Mutations at the interface of a nanobody designed against an archaeal DUF5655 protein

The target was a DUF5655 domain-containing protein from Archaea, and the sequence used may represent a single domain of it. The site addressed by the binder was a mostly helical surface with an adjoining stretch of loop.

Target sequence: MSIDEKSEKLSLSDHLARLSEPARNMLMDIRDYVLSLPSVIEEIRPHRIVYSKGFNMRIFMDIEPAMNMLAVNIKTESRAPPSRILLRSINQLQDLYGMIRKAYEHA

The starting binder was a nanobody (VHH) of 116 residues: QVQLVESGGGLVRTGGSLRLSCAASGSTFSSNMFKWYRQAPGLQREWIATIMSSGSVIYASSVEGRFTGSRENEETVYLYLNNLEPEDTAVYYCEVYDTLTGESYWGQGTQVTVSS

Folding the sequences together gives this model.
Amino acid sequence: MSIDEKSEKLSLSDHLARLSEPARNMLMDIRDYVLSLPSVIEEIRPHRIVYSKGFNMRIFMDIEPAMNMLAVNIKTESRAPPSRILLRSINQLQDLYGMIRKAYEHA
Amino acid sequence: QVQLVESGGGLVRTGGSLRLSCAASGSTFSSNMFKWYRQAPGLQREWIATIMSSGSVIYASSVEGRFTGSRENEETVYLYLNNLEPEDTAVYYCEVYDTLTGESYWGQGTQVTVSS
């Protein structure tokens, strides 16, 4: 098996193991929200978790975990660069969910 | 092997209410979500609500405020349809989605008909 094939089998638990408990809890909460939307495809990569919409594979956000925080890149407009949001506290999640929903709907 | 059965559909007049049920049997999994959809004749299937493993619910804007989802347990959820209008006439489908494996299973649907 090639190294490339092994990298495609990275798991959510690999990312969770590298996170502090607060960051882990935020990741799981965000993930639950994103997956609750219809036709979302999750791709787990070595450095980020990528979310795209349905058959068109239009990426609308990704999450870059980093030990004590999460960097979330959200594409709210199709021709603009993504907004980058650094999450350090669960208090930020309600505003984030609004942005995620908007990005999903425009994708 | 998971089997999903929707029930509770029927004929109701405008302004009426119904409770739909979705029951999964067979293998259980603790990290699941139940998603409700509907499809009217000649239209594309429309997502209407998701009931998360936590019991939290999100709604499509078209039904928010009128429909309420709830979770009884890991195998059974409900969708309460209130203030029904003829435009709500559709076959209602339930999907159960395993958030850890990405596998999903679908029911055969239950018909809701709203008369004017």

All structures and effects on binding described here were computed, and none was measured. Residues are numbered sequentially along each chain, without an antibody numbering scheme.

In the starting model, CDR1 residue M33 lay against target D32, L35 and S36. Binder K35 touched target S36 and formed hydrogen bonds to the backbone of target L35 and L37. In CDR2, T50 and M52 both rested on target S36, with T50 also hydrogen-bonded to its backbone. Binder I58 met target Y33, S36 and L37, and the backbone of binder Y59 formed a hydrogen bond with target R101. Framework residue W47 contacted target P38 and R101, while CDR3 residue T99 leaned on target L35 and bonded to target R31 through its own backbone. Each variant was made from, and compared with, the best design up to that point, called the working design.

The Y97V mutation in CDR3 seemed to hurt predicted binding severely. The original tyrosine only grazed target L35, and valine had no consistent contact with the target. Elsewhere, binder W47 lost its contact with target R101, while binder S53 gained a hydrogen bond to target D32. So large a penalty at so light a contact suggested that the tyrosine might help to shape the binder's own surface.

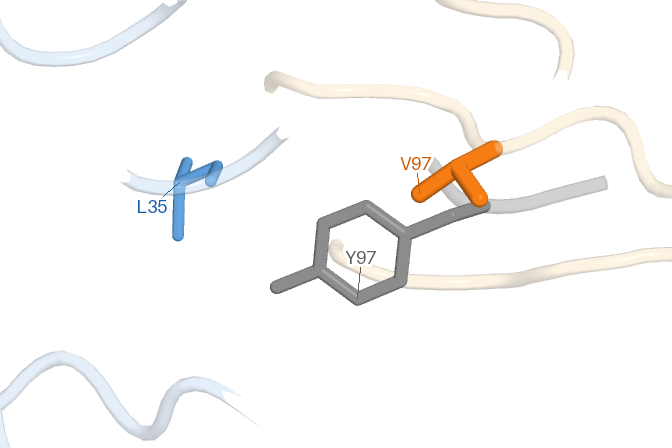
Y97V is shown near target L35, with the old side chain in gray, the new one in orange and the target residue in blue. Each close-up shows one of several predicted models, with close polar atoms joined by dashes; a bond that most other predictions lack is treated as absent in the text.

The computed outcome of Y97L was a much less stable complex. Leucine brushed target L35 much as tyrosine had, so the contacts did not explain the loss. Hydrophobic character alone was apparently insufficient at this position.

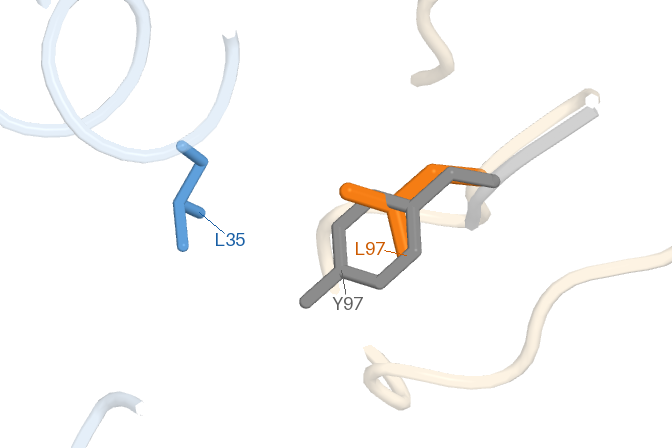
Y97L is shown beside target L35.

Predicted affinity for the Y97F variant stayed about the same. Phenylalanine, which keeps the ring of tyrosine but lacks its hydroxyl, settled more fully against target L35. Taken with the aliphatic replacements, this implied that the flat aromatic ring mattered and the hydroxyl was dispensable. The working design retained Y97.

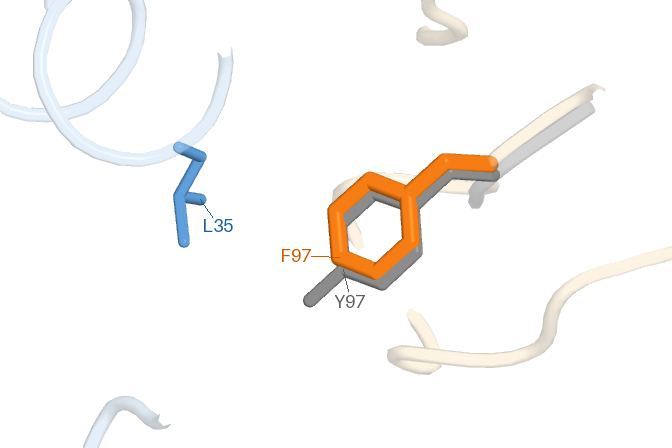
Y97F is shown with target L35.

The Y59R variant, altered in CDR2, was predicted to bind about as well as the working design. Arginine preserved the hydrogen bond to target R101, and binder Y97 came into firmer contact with target L35. Because position 59 bonded through its backbone, it could plausibly accept a very different side chain. The mutation was not kept.

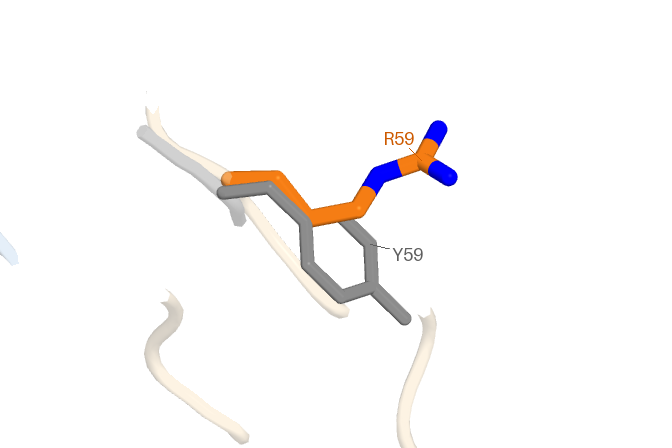
Y59R is shown alone, with no target residue close enough to be drawn.

With M52T in place in CDR2, the binder appeared to match the working design in modelled binding. Methionine had rested on target S36, whereas the shorter threonine made no lasting contact with the target. That contact therefore seemed to contribute little, and methionine stayed.

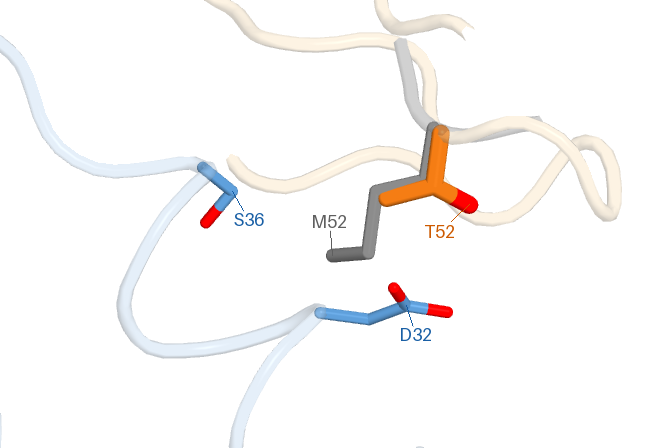
M52T is shown with target D32 and S36.

The Y97H mutation seemed to impair predicted binding. The light touch of tyrosine on target L35 disappeared, and histidine found no regular partner in its place. Histidine is aromatic, but its smaller, more polar ring may have been an incomplete substitute for a six-membered one.

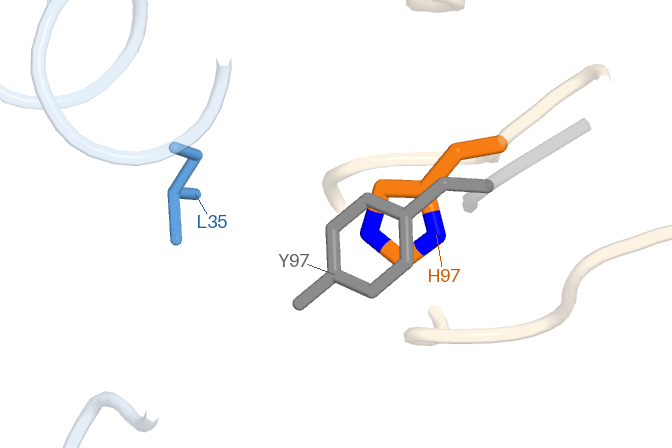
Y97H is shown near target L35.

The modelled effect of Y97T was to destabilize the complex. Threonine did not maintain the marginal contact with target L35, and binder K35 lost its hydrogen bond to the backbone of target L37. The result again fitted a preference for a large ring, although the contacts did not establish why threonine cost less than the similarly shaped valine.

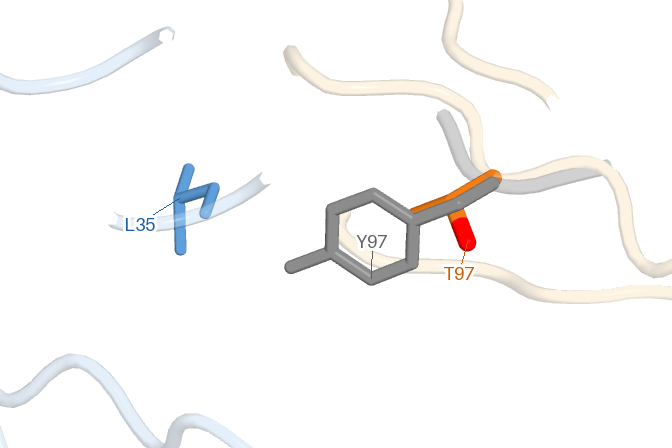
Y97T is shown together with target L35.

Predicted affinity for the T99G variant, in CDR3, went down. Glycine retained the backbone hydrogen bond to target R31 but had no side chain to lay against target L35. The loss probably reflected poorer coverage of that leucine, perhaps together with the flexibility that glycine gives a loop. The starting sequence remained the working design.

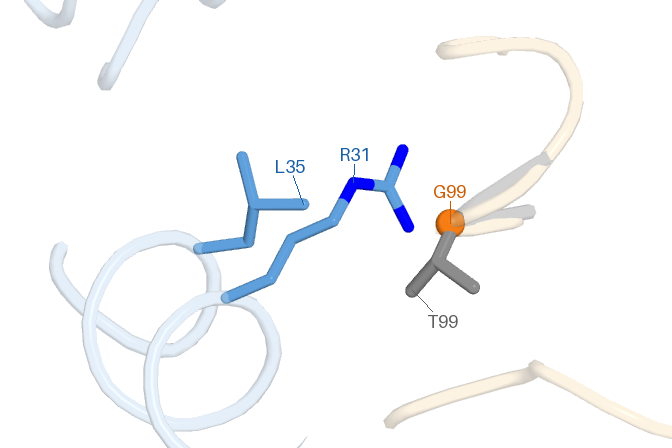
T99G is shown with target R31 and L35.

The I58V variant, in CDR2, was predicted to be a stronger binder than the working design. Isoleucine had contacted target Y33, S36 and L37, whereas valine, smaller by a methylene group, contacted only Y33. At the same time, binder Y97 closed onto target L35. The smaller side chain may have let the nanobody seat more comfortably, although the same Y97 contact had appeared with Y59R without benefit. I58V was carried forward into the working design.

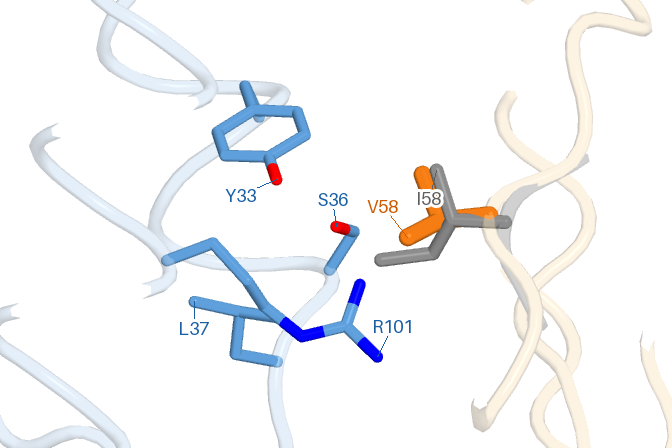
I58V is shown with target Y33, S36, L37 and R101.

With M52L added, the binder appeared to equal the new working design in predicted binding. In this background methionine lay against both D32 and S36 of the target, and leucine only skimmed them, while binder V58 picked up contact with target S36. As with threonine, loosening the contacts of position 52 had little apparent cost. M52L was not adopted.

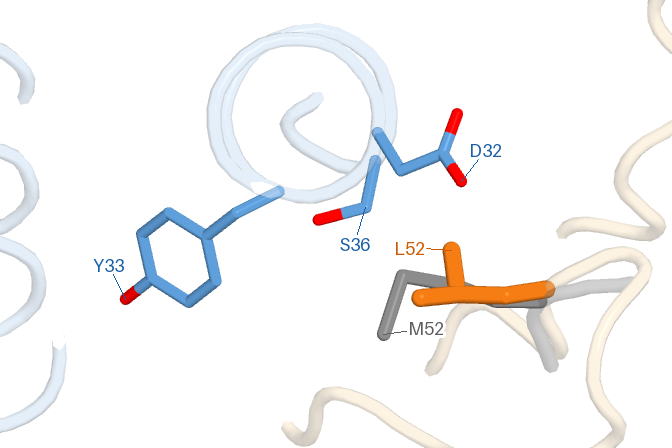
M52L is shown beside target D32, Y33 and S36.

The T99G mutation, now made alongside I58V, again seemed to hurt computed binding. The backbone hydrogen bond to target R31 survived, but the threonine's contact with target L35 was removed, and binder Y97 also lost its hold on that leucine. A penalty in both backgrounds supported a role for the threonine side chain, which was retained.

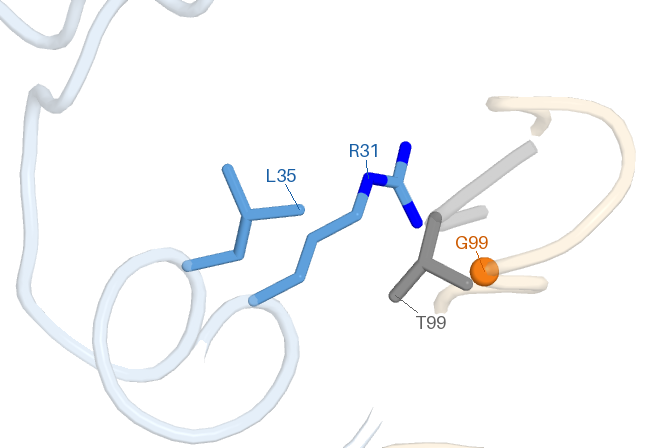
T99G is shown near target R31 and L35.

The CDR1 mutation M33L left the predicted stability of the complex essentially unchanged. Leucine covered target D32, L35 and S36 as methionine had, consistent with their similar size and hydrophobicity. Binder S53 gained a hydrogen bond to target D32, and binder K35 lost its bond to the backbone of target L37. These shifts were presumably minor or offsetting, and M33 stayed in the working design.

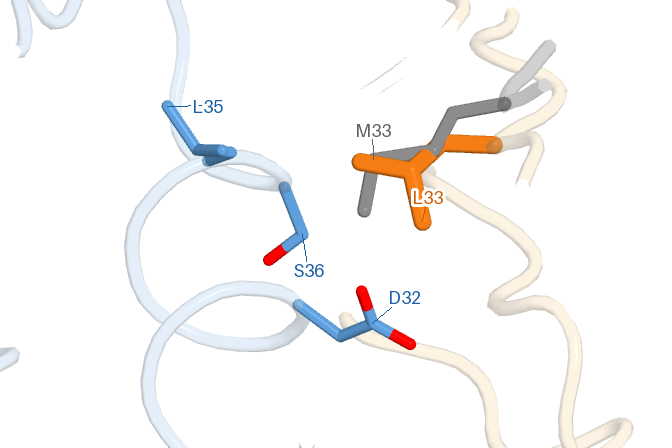
M33L is shown with target D32, L35 and S36.

Predicted affinity held roughly level when Y97F was made in the I58V background. Here tyrosine already sat against target L35, and phenylalanine did the same. The hydroxyl again appeared unnecessary, but its removal brought no advantage and was not carried forward.

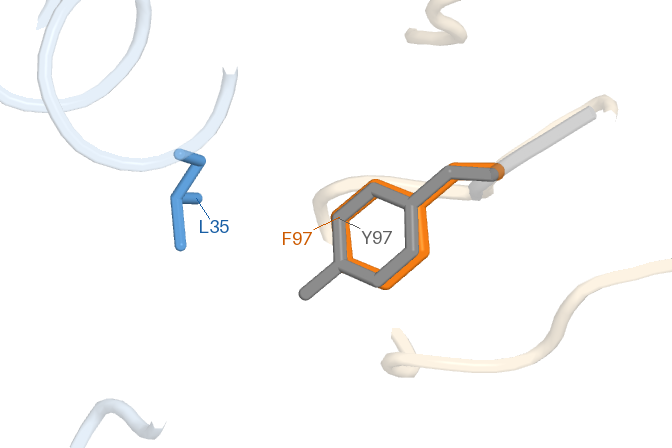
Y97F is shown next to target L35.

The K35T variant, in CDR1, was predicted to be a far weaker binder than the working design. Lysine had touched target S36 and hydrogen-bonded to the backbone of target L35 and L37, where a helix gives way to a loop. With threonine, the nanobody could not be placed reliably on the target, so no new contacts could be assigned. Backbone carbonyls at the end of a helix are good partners for a positively charged amino group, and the short, neutral threonine probably could not supply an equivalent anchor. K35 was retained.

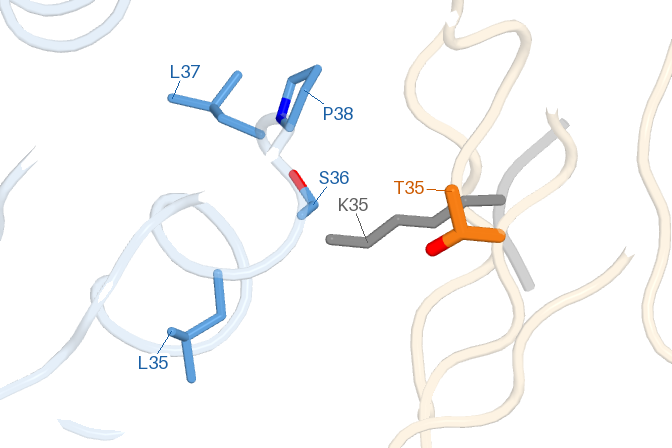
K35T is shown with target L35, S36, L37 and P38.

With M33I in place, the binder appeared to fall far below the working design in modelled binding. Isoleucine kept the contacts with target L35 and S36 but lost that with target D32. Binder M52 gained contact with target Y33, and binder S53 formed a hydrogen bond to target D32, without making up the difference. Since the isomer leucine had been tolerated, shape was the likely cause: isoleucine branches next to the backbone and may have fitted this space poorly. The mutation was discarded.

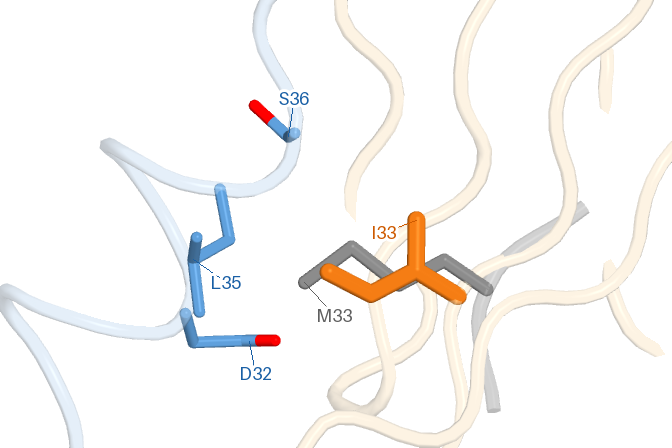
M33I is shown beside target D32, L35 and S36.

The Y59F mutation seemed to do little to predicted binding. The backbone hydrogen bond to target R101 persisted without the tyrosine hydroxyl. This agreed with the arginine variant in suggesting that the side chain mattered little here, and Y59 was left in place.

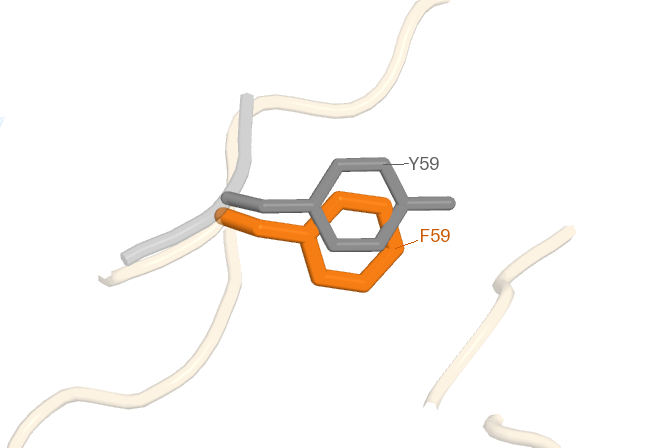
Y59F is shown without target residues, as none lay near enough to be drawn.

The computed outcome of S31R, in CDR1, was a more stable complex. Serine had made no sustained contact with the target. Arginine reached across to lie against target M28 and D32 and formed salt bridges with target D29 and D32. Its length and positive charge probably suited this patch, where acidic side chains sit beside a methionine on the helix. S31R was taken into the working design.

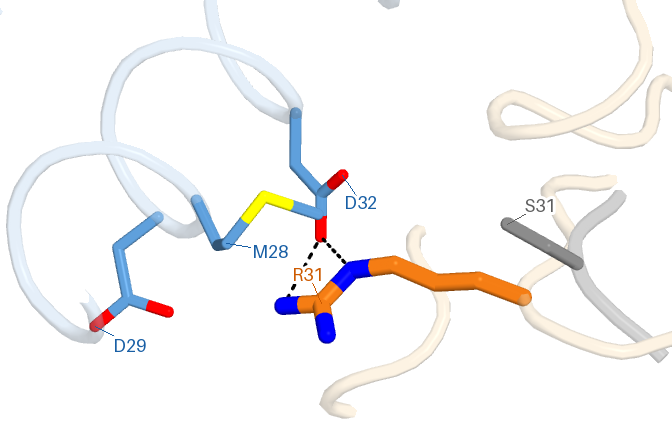
S31R is shown with target M28, D29 and D32.

The best design overall combined S31R and I58V. It was predicted to bind better than the starting nanobody, and its interface was modelled with confidence. In that model, binder S53 hydrogen-bonded to target D32, and binder M52 lay against target D32, Y33 and S36. Binder K35 kept its bond to the backbone of target L35 but not L37, and binder W47 contacted target P38 but no longer R101.

Final sequence: QVQLVESGGGLVRTGGSLRLSCAASGSTFSRNMFKWYRQAPGLQREWIATIMSSGSVVYASSVEGRFTGSRENEETVYLYLNNLEPEDTAVYYCEVYDTLTGESYWGQGTQVTVSS

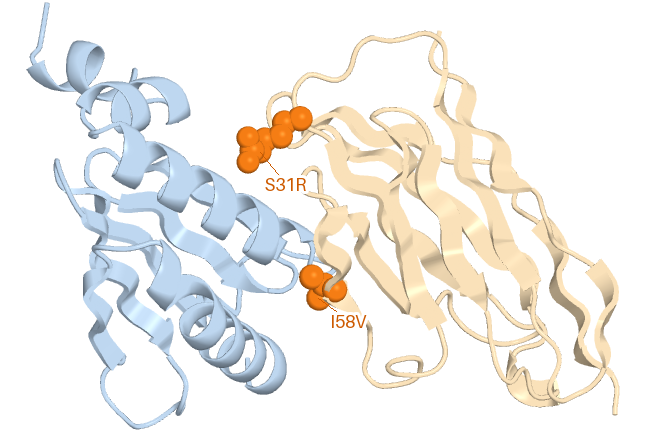
The whole final complex is shown with the target in pale blue, the binder in pale orange and the side chains introduced by S31R and I58V as orange spheres.

Taken together, the predictions favored a binder that covered target L35 and S36, engaged the backbone at the end of their helix, and brought positive charge to target D29 and D32. On the nanobody, this meant lysine at position 35, arginine at 31, methionine or leucine at 33, tyrosine or phenylalanine at 97, threonine at 99, and valine in preference to isoleucine at 58. Binder W47 and T50 also lay in the interface but were not varied, while positions 52 and 59 tolerated the replacements tried. The changes to avoid, according to the predictions, were a short, neutral threonine at 35, a β-branched isoleucine at 33, glycine at 99, and aliphatic or smaller polar side chains in place of the six-membered ring at 97.